# A Nanobody on the Helices and Strand Edge of an N-Acetyltransferase

The surface considered here has two kinds of ground. One is helical: a stretch from Tyr12 to Asp25 offers the target's Tyr12, Pro13, Ala14, Cys16, Asp17, Tyr18, Ile20, Ala21 and Asp25, and another offers Ile35, Glu36, Thr39, Glu40 and Gln43. The other is strand, with the target's Lys72 to Tyr76 and Tyr94, and Glu96 in a loop nearby. Greasy and aromatic patches therefore lie among several acidic side chains.

The target is an N-acetyltransferase from Alteromonadales, possibly one domain of a longer protein. Enzymes of this kind move an acetyl group from acetyl-coenzyme A to an amine.

Target: MISLRKMKADEYPAYCDYFIADYADDLAQNYGHSIEAATELAQQTLLSSLPDGIESKKHDLLCIELNSNSSKVIGYLWHSIKASDASTFIYDFYIEAQYRGSGYGKQALNQLENLLATVGIDQIKLRVAFNNQRALALYKEVGFAISGYNMSKKITAMTNNT

The binder is a nanobody, a single antibody domain that usually meets its target through three loops, CDR1, CDR2 and CDR3. Its residues are numbered sequentially along the chain, not by an antibody scheme.

Starting binder: QVQLVETGGGLVQPGGSLRLSCAASGFTNIILPYGWARQVPGKGLEWVSYISIFDYTKYQDSVKGRFTISRDNAKSTVYLQMNSLKPEDTAVYYCATARRRGLNRIVFDSWGQGTQVTVSS

Predicted starting complex, target first:
Amino acid sequence: MISLRKMKADEYPAYCDYFIADYADDLAQNYGHSIEAATELAQQTLLSSLPDGIESKKHDLLCIELNSNSSKVIGYLWHSIKASDASTFIYDFYIEAQYRGSGYGKQALNQLENLLATVGIDQIKLRVAFNNQRALALYKEVGFAISGYNMSKKITAMTNNT
Amino acid sequence: QVQLVETGGGLVQPGGSLRLSCAASGFTNIILPYGWARQVPGKGLEWVSYISIFDYTKYQDSVKGRFTISRDNAKSTVYLQMNSLKPEDTAVYYCATARRRGLNRIVFDSWGQGTQVTVSS
């Protein structure tokens, strides 16, 4: 059994370090950036998305806690509400590897869905990398439908070594 | 292609102080997490300290209250202030860029050449 709670101010710097590294790996893998360029892009994305850090309006930075004796954080869920179209967008959803496959991801999404319904949000949107088959399977299982594909093509420059 | 150069090591008596400096070059327009690690004689490599992009810091228990990590982003330099030094702090100290993996793991990526710290009477 898990619960969602707001991230504490003293947890936010560590979250940022995690997100930048994780998102940089994703950018490097999916778009061919060097890890250095991907890290810069990830950092710029985080800072532009959260101009006021953990207090950024319309952004909800959540910790996923395992309900045990000591209340252990096992993951993160970051989403942003767009009230104008009654939707939210999941920017990041992470569960530590040792806790995967136990239904905690499904529980977290169900709890988020219930919270959002009480405030008039009726749609959850996200992007999942094509090569993340485990996450894609989870999202389909809990009722997400594919709304489209984002595609990229690397333009191969001819290197003229004169 | 971050390059790191440590300075400030040397011989110091127990109870003394040293300040290590780590000059970074390459990606100087990126604020990165950094850390210090040390190679203690007869032990493996161990982490010492970590500083995040937002200046959140962590310390190995054996150095808490004695060591302070800091940085000057304008100079692209990371520091380790070491006070109340003990013989067991004798090691080669390395500066490294750092990345946080998941909730609890810090991985050091690009390393400096190291600087020797010897604490001896």

All the structures and binding outcomes below are computed; none has been measured. For the starting binder, the model gives no docked arrangement that can be trusted, so its contacts with the target are unknown. Each trial is compared with the best design so far, which changes only when a trial improves on it.

## Trial 1: Asn29 to Asp

The first replacement is in CDR1, where the binder's Asn29 becomes Asp. The result is a poorer predicted binder, and the starting design stays the best so far. Neither version has a reliable docked arrangement, so no contact can account for the difference. The two side chains are close in size, but Asp carries a negative charge. On a target surface with several acidic residues, that charge may be unwelcome.

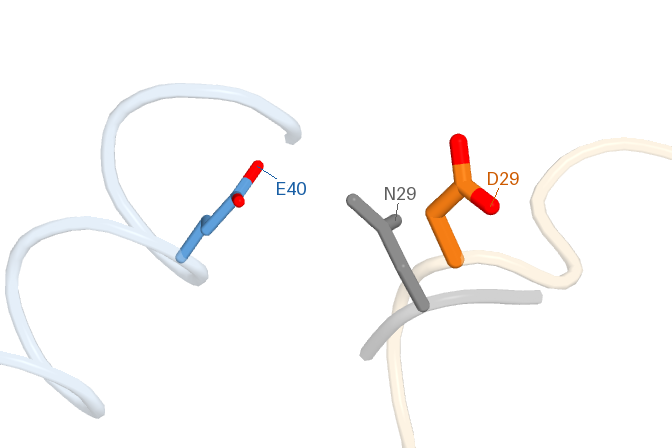
Close-up of Asn29 to Asp, with the old side chain in gray, the new one in orange and the target's Glu40 in blue. Each close-up shows one of several predicted models, with close polar atoms joined by dashes; some don't hold up in repeat predictions, and the text doesn't count them.

## Trial 2: Arg100 to Gly

In CDR3, the binder's Arg100 is replaced by Gly. The calculation disfavors the change, and Arg100 stays. Again there is no dependable pose before or after. Gly removes the whole side chain, and with it a long reach and a positive charge. Either could matter beside an acidic target, though no modelled contact shows which.

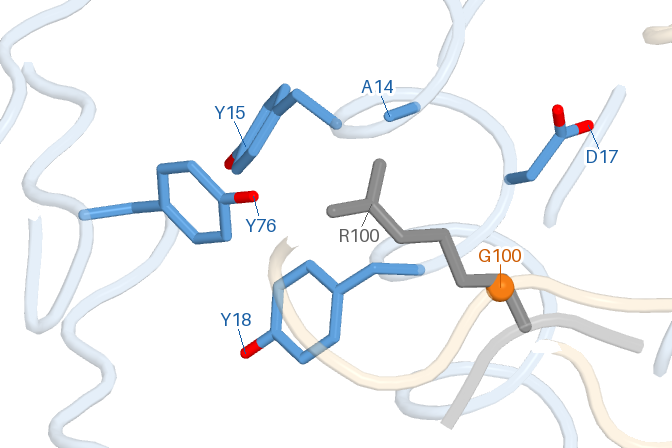
Close-up of Arg100 to Gly, with the target's Ala14, Tyr15, Asp17, Tyr18 and Tyr76.

## Trial 3: Phe27 to Tyr and Gly102 to Trp

Two replacements come together: Phe27 to Tyr in CDR1 and Gly102 to Trp in CDR3. The pair is computed to be unfavorable, and neither is carried forward. The first is modest, adding a hydroxyl to an aromatic ring. The second is drastic, putting the largest natural side chain where there was none. It is tempting to blame the Trp, but the trial cannot separate the two, and the model offers no trustworthy contacts to help.

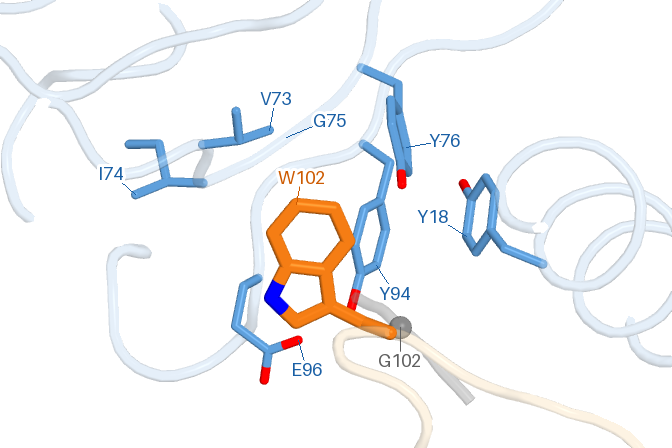
Close-up of Gly102 to Trp, with the target's Tyr18, Val73, Ile74, Gly75, Tyr76, Tyr94 and Glu96.

## Trial 4: Arg100 to Asp

The binder's Arg100 is tried again, this time as Asp. This too is a poorer predicted binder, and Arg100 remains in the best design so far. The replacement shortens the side chain and reverses its charge. Since Gly at this position also does worse, the likelier reading is that something useful about Arg is lost, not merely that a negative charge is harmful. Without a reliable pose, that remains an inference.

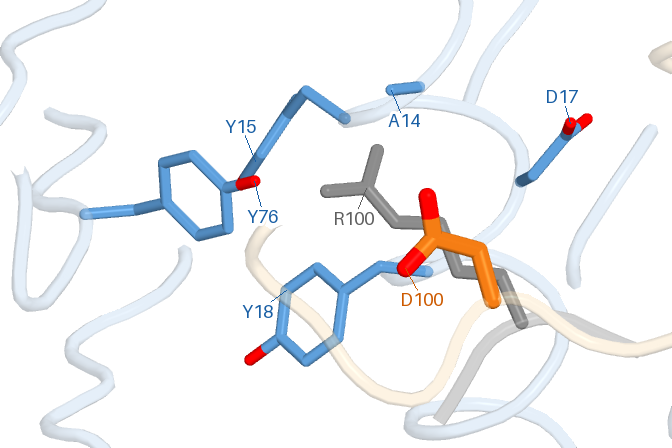
Close-up of Arg100 to Asp, with the target's Ala14, Tyr15, Asp17, Tyr18 and Tyr76.

## Trial 5: Tyr50 to His

Tyr50 lies in CDR2, and here it becomes His. The calculation finds the replacement unfavorable, so Tyr50 is kept. Both side chains are aromatic, but His is smaller and more polar, and it lacks the hydroxyl of Tyr. Any of these differences might be felt at an interface. No confident contact is available for either version, so the cause stays open.

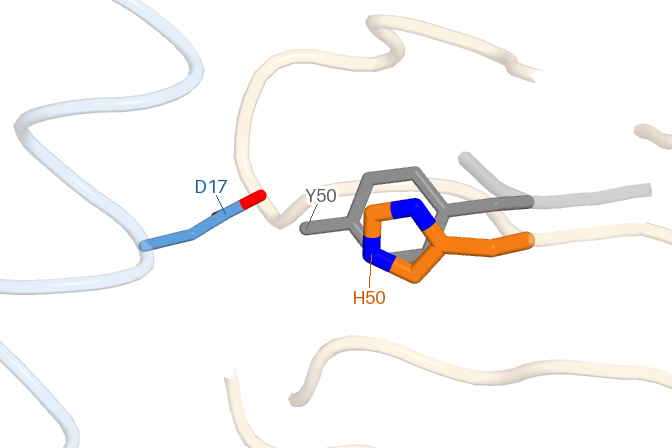
Close-up of Tyr50 to His, with the target's Asp17.

## Trial 6: Ile31 to Lys

In CDR1, the binder's Ile31 is exchanged for Lys. The computed outcome is essentially unchanged, and the best design so far keeps Ile31. This is a large chemical step, from a greasy side chain to a long, positively charged one. That it makes so little difference suggests that the position is not critical, at least in the starting design. The docked arrangement is unsettled in both versions, so the point cannot be checked against contacts.

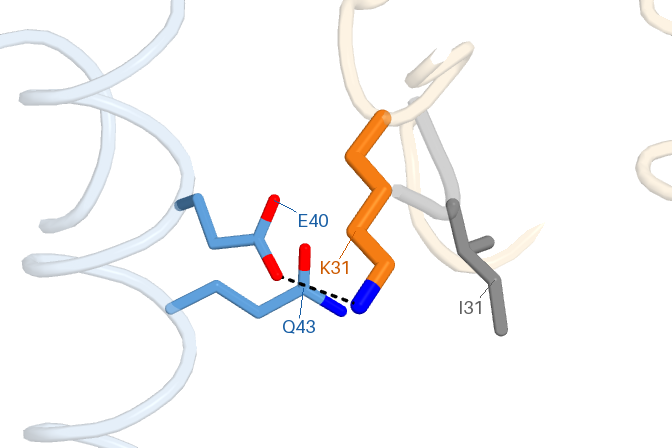
Close-up of Ile31 to Lys, with the target's Glu40 and Gln43.

## Trial 7: Ile30 to Arg

One position earlier in CDR1, Ile30 becomes Arg. This is a poorer predicted binder, and Ile30 stays. Charge alone would not foretell the result, because a positive side chain might be expected to suit an acidic surface. Arg is also larger and far more polar than Ile, which may count against it. With no dependable pose on either side, the contacts do not explain the outcome.

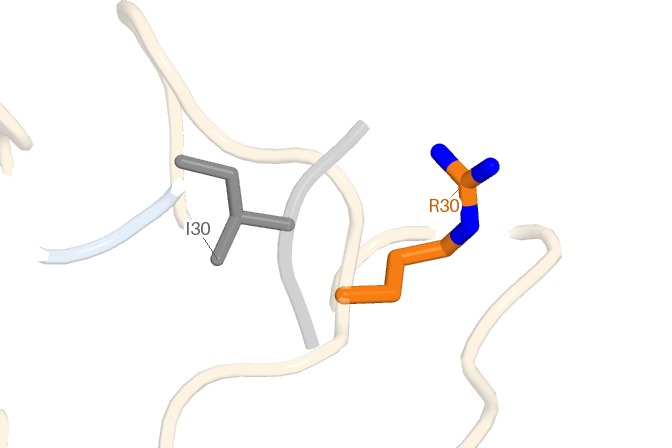
Close-up of Ile30 to Arg, with the old binder laid onto the new pose and no target residue close enough to be drawn.

## Trial 8: Ser52 to Arg

Ser52, in CDR2, is replaced by Arg. The change is disfavored by the calculation, and Ser52 is retained. A small polar side chain gives way to a long charged one, so crowding is a plausible reason. The model settles on no arrangement for either version, however, and the target residues that Ser52 might face remain uncertain.

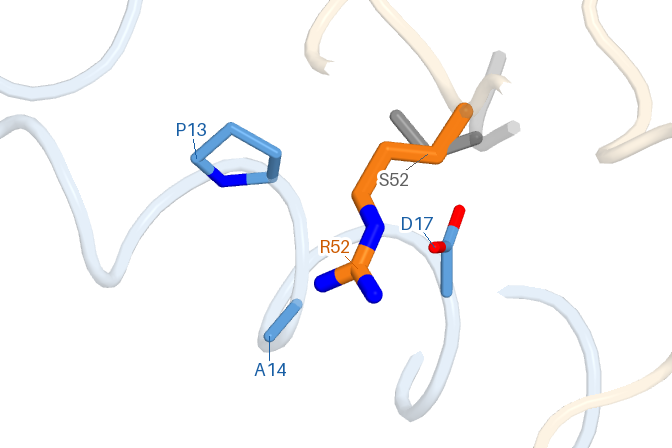
Close-up of Ser52 to Arg, with the target's Pro13, Ala14 and Asp17.

## Trial 9: Phe54 to Leu

Also in CDR2, the binder's Phe54 becomes Leu. This is a better predicted binder, and it becomes the best design so far, so Leu54 is carried forward. Phe54 had no reliable contacts, whereas Leu54 now rests against the target's Tyr12 and Pro13. Leu keeps the greasy character of Phe but is smaller and not aromatic, which may let it fit this helical patch more easily. Since the earlier pose is unknown, the two cannot be compared contact by contact.

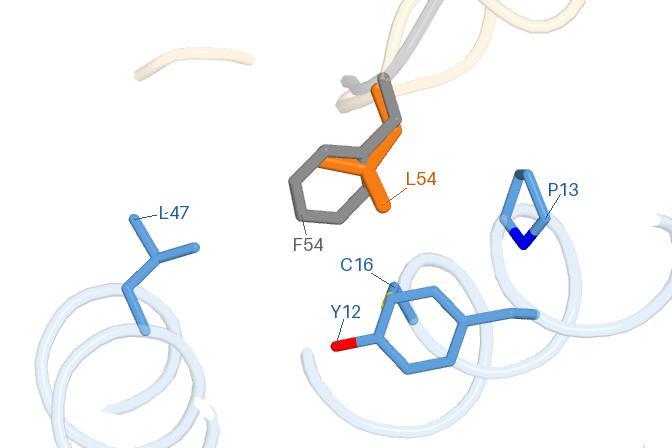
Close-up of Phe54 to Leu, with the target's Tyr12, Pro13, Cys16 and Leu47.

## Trial 10: Phe27 to Glu and Gly102 to Trp

Phe27 in CDR1 becomes Glu, and Gly102 in CDR3 becomes Trp. Together they make a far poorer predicted binder, and neither is kept. In the best design so far, Phe27 lies against the target's Glu36, while Gly102 only grazes the target's Tyr18, Tyr94 and Glu96. After the replacements, the model no longer gives a credible pose. Glu would set a negative charge near the negative Glu36, a likely source of repulsion. The bulky Trp may contribute as well, and the trial does not divide the blame.

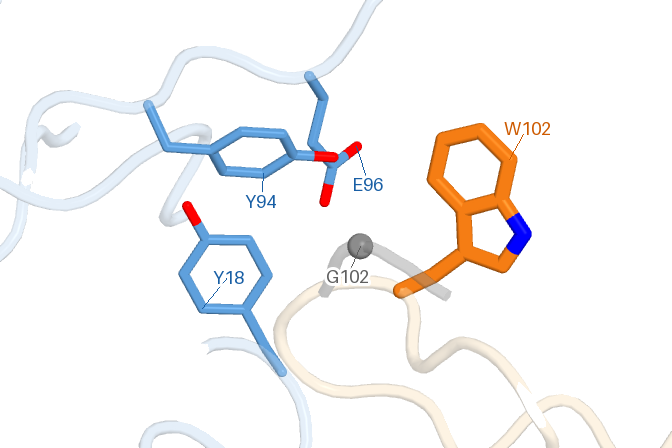
Close-up of Gly102 to Trp, with the target's Tyr18, Tyr94 and Glu96.

## Trial 11: Leu54 to Tyr

The newly installed Leu54 is replaced by Tyr. The replacement is computed to be strongly unfavorable, and Leu54 stays. Leu54 had been sitting against the target's Tyr12 and Pro13; with Tyr, confidence in the whole arrangement is lost. Because this is a single replacement, the effect belongs to position 54. Phe was also inferior to Leu here, so a compact, nonaromatic side chain probably suits the spot better than a ring.

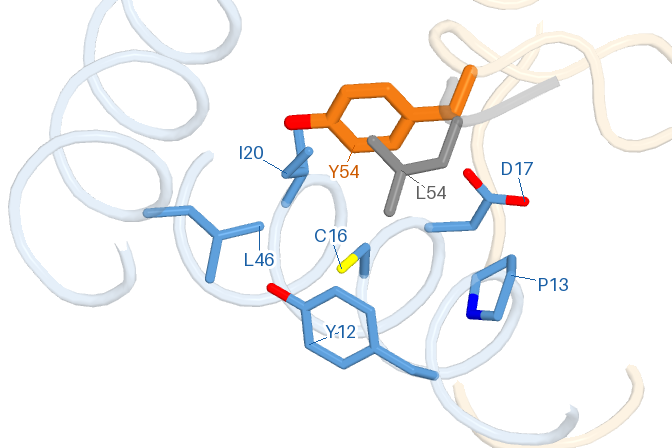
Close-up of Leu54 to Tyr, with the target's Tyr12, Pro13, Cys16, Asp17, Ile20 and Leu46.

## Trial 12: Phe27 to Met and Leu103 to Phe

Phe27 in CDR1 is changed to Met, together with Leu103 to Phe in CDR3. The pair is heavily disfavored by the calculation, and the best design so far is unaltered. Beforehand, Phe27 meets the target's Glu36. Leu103 nestles against the target's Val73, Ile74, Tyr76 and Glu96, and its backbone hydrogen-bonds to Glu96. No trustworthy contacts remain afterward. Both new side chains are still nonpolar, so loss of greasiness is not the issue; a mismatch in size or shape is possible at either position.

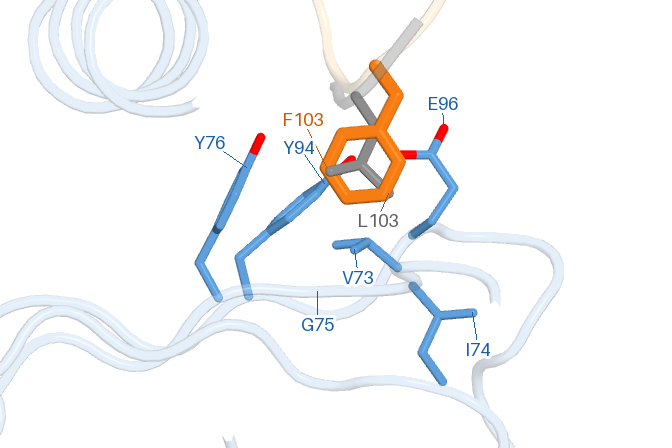
Close-up of Leu103 to Phe, with the target's Val73, Ile74, Gly75, Tyr76, Tyr94 and Glu96.

## Trial 13: Ser52 to Thr

In CDR2, the binder's Ser52 becomes Thr. This gentle-looking replacement gives a far poorer predicted binder, and Ser52 is kept. Ser52 makes only light contact with the target's Pro13 and Asp17, yet with Thr the model loses its confident pose. Thr keeps the hydroxyl and adds a methyl group. The larger Arg also did worse here, so there may be little room to spare at this position.

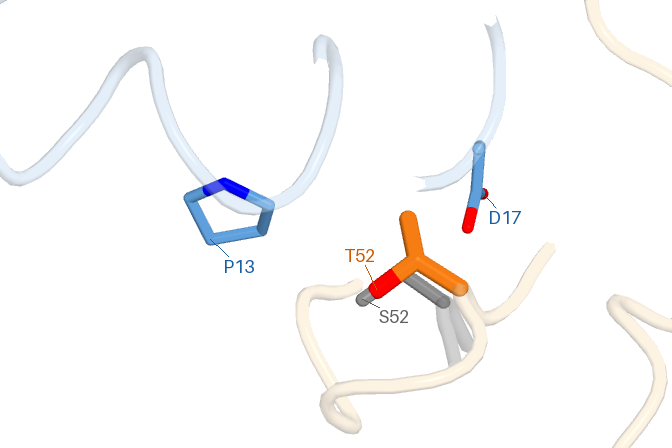
Close-up of Ser52 to Thr, with the target's Pro13 and Asp17.

## Trial 14: Arg100 to Met and Leu103 to Asn

Two CDR3 replacements are made at once: Arg100 to Met and Leu103 to Asn. The combination is computed to be very unfavorable, and both original residues stay. Arg100 had been lying against the target's Ala14, Asp17 and Tyr18, and Leu103 against Val73, Ile74, Tyr76 and Glu96 on the strand side. Neither set of contacts survives with any confidence. Met gives up a positive charge near Asp17, and Asn puts a polar group where a greasy one had been. Either loss could hurt, and the trial cannot rank them.

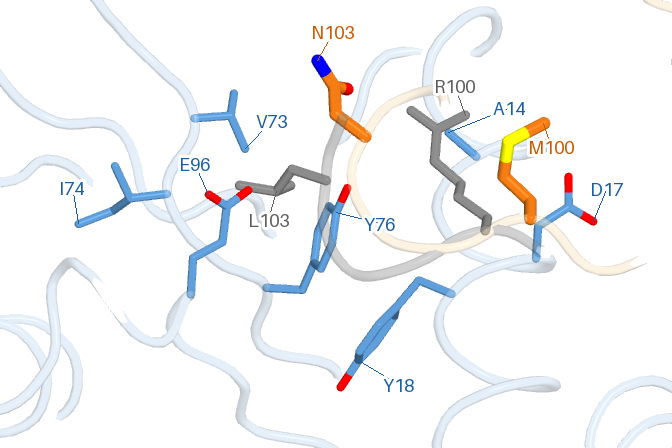
Close-up of Arg100 to Met and Leu103 to Asn, with the target's Ala14, Asp17, Tyr18, Val73, Ile74, Tyr76 and Glu96.

## Trial 15: Ile30 to Val and Leu103 to Pro

Ile30 in CDR1 becomes Val, and Leu103 in CDR3 becomes Pro. The pair makes a far better predicted binder, and both are carried forward in the new best design so far. Ile30 had touched the target's Glu36, Thr39 and Glu40; Val30 keeps the last two. Pro103 retains the contacts of Leu103 with Val73, Ile74, Tyr76 and Glu96 and adds Tyr94, though the backbone hydrogen bond from position 103 to Glu96 is gone.

Neighboring binder residues gain bonds of their own. The backbone of Arg101 now hydrogen-bonds to the target's Tyr94, and that of Asn104 to Glu96, while the Asn104 side chain bonds to the backbone of Val73. Pro is compact and nonpolar, which plausibly suits this strand surface. Most of the new contacts lie in CDR3, but the share due to Val30 is not isolated.

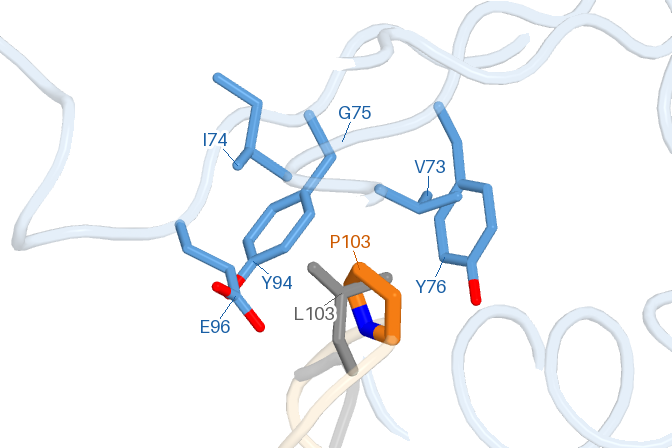
Close-up of Leu103 to Pro, with the target's Val73, Ile74, Gly75, Tyr76, Tyr94 and Glu96.

## Trial 16: Leu32 to Gln

In CDR1, the binder's Leu32 is replaced by Gln. The result is a poorer predicted binder, and Leu32 stays. Leu32 has only a glancing contact with the target's Thr39, and Gln32 holds no lasting contact at all. The exchange trades a greasy side chain for a polar one of similar size, so a little nonpolar contact may be what is lost.

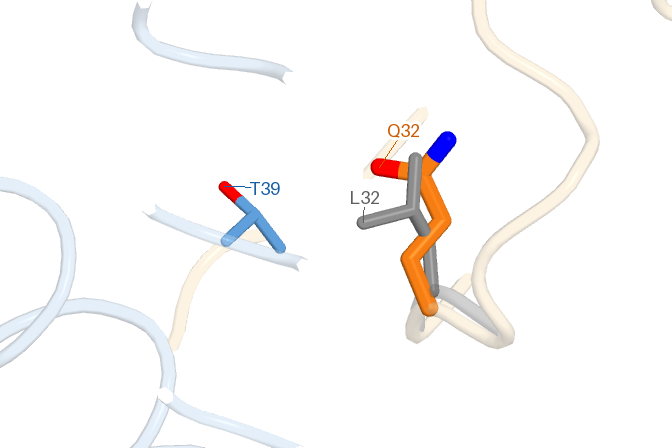
Close-up of Leu32 to Gln, with the target's Thr39.

## Trial 17: Pro33 to Lys

Next to it in CDR1, Pro33 becomes Lys. The calculation counts strongly against this replacement, and Pro33 is kept. Pro33 sits against the target's Asp17; with Lys there is no longer a pose to rely on. A positive charge close to Asp17 might have seemed helpful, so charge does not explain the outcome. Lys is longer than Pro and may simply not fit, but the contacts do not settle the matter.

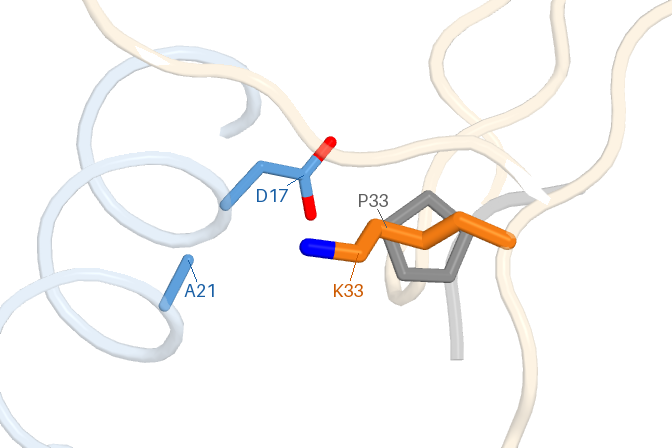
Close-up of Pro33 to Lys, with the target's Asp17 and Ala21.

## Trial 18: Tyr56 to Ala

In CDR2, the binder's Tyr56 is cut back to Ala. This is a better predicted binder, and Ala56 enters the best design so far. Tyr56 had lain against the target's Pro13, and Ala56 still does, despite its much smaller side chain. Elsewhere, the binder's Val30 gains contact with the target's Gln43. The bulk of Tyr is apparently not needed here, and removing it may ease the fit.

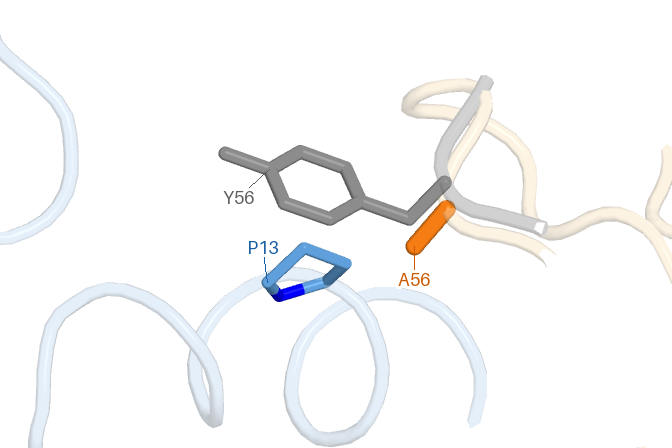
Close-up of Tyr56 to Ala, with the target's Pro13.

## The final design

The overall best is the design from Trial 18. It differs from the starting binder by Ile30 to Val, Phe54 to Leu, Tyr56 to Ala and Leu103 to Pro. It is a far better predicted binder than the start, and its modelled interface is confident.

Final binder: QVQLVETGGGLVQPGGSLRLSCAASGFTNVILPYGWARQVPGKGLEWVSYISILDATKYQDSVKGRFTISRDNAKSTVYLQMNSLKPEDTAVYYCATARRRGPNRIVFDSWGQGTQVTVSS

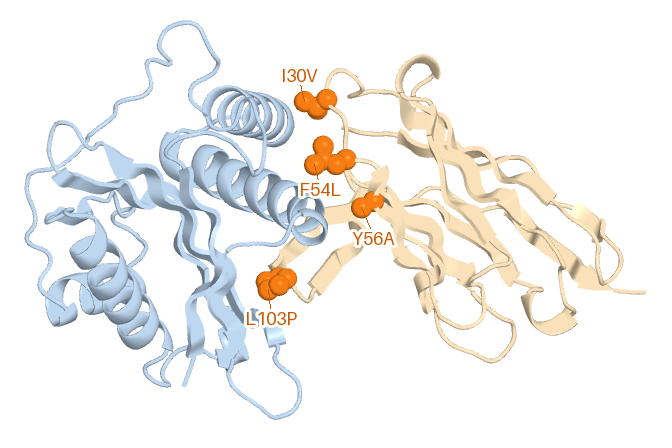
The whole final complex, with the target in pale blue, the binder in pale orange and the side chains that differ from the start as orange spheres.

## What this target wants from a binder

On the helical side, the predictions favor small or compact side chains in CDR2. Leu at position 54 meets the target's Tyr12 and Pro13 and is preferred to both Phe and Tyr. Ala at 56 is preferred to Tyr beside Pro13, and Ser at 52 to Thr or Arg. These comparisons are the cleanest, since each replacement was tried alone. Tyr50 is also best left in place: His is disfavored, and in the final model Tyr50 hydrogen-bonds to the target's Asp17.

The acidic residues call for positive charge, but only in the right places. Arg100 lies near the target's Asp17, and Gly and Asp are each poorer there; Met also fails, though only alongside a change at 103. In the final model, Arg99 and Arg101 form salt bridges with the target's Asp25, but neither was varied. Positive charge is no general remedy: Arg at 30 and Lys at 33 are disfavored, and Lys at 31 changes nothing. An added negative charge, as with Asp at 29, is also best avoided.

In CDR1, the predictions favor nonpolar residues: Phe27 near the target's Glu36 and Thr39, Leu32 over Gln, and Pro33 against Asp17. The case for Phe27 is weaker, because every change there came with another.

Against the strand, the favored residue is a compact, nonpolar Pro103, touching the target's Val73, Ile74, Tyr76, Tyr94 and Glu96, with Asn104 bonding beside it. Pro103 arrived with Val30, so their benefit is shared, and the poor showings of Phe and Asn at 103 also came in pairs. Trp at 102 appears only in losing pairs, which makes it a risk, not a proven fault.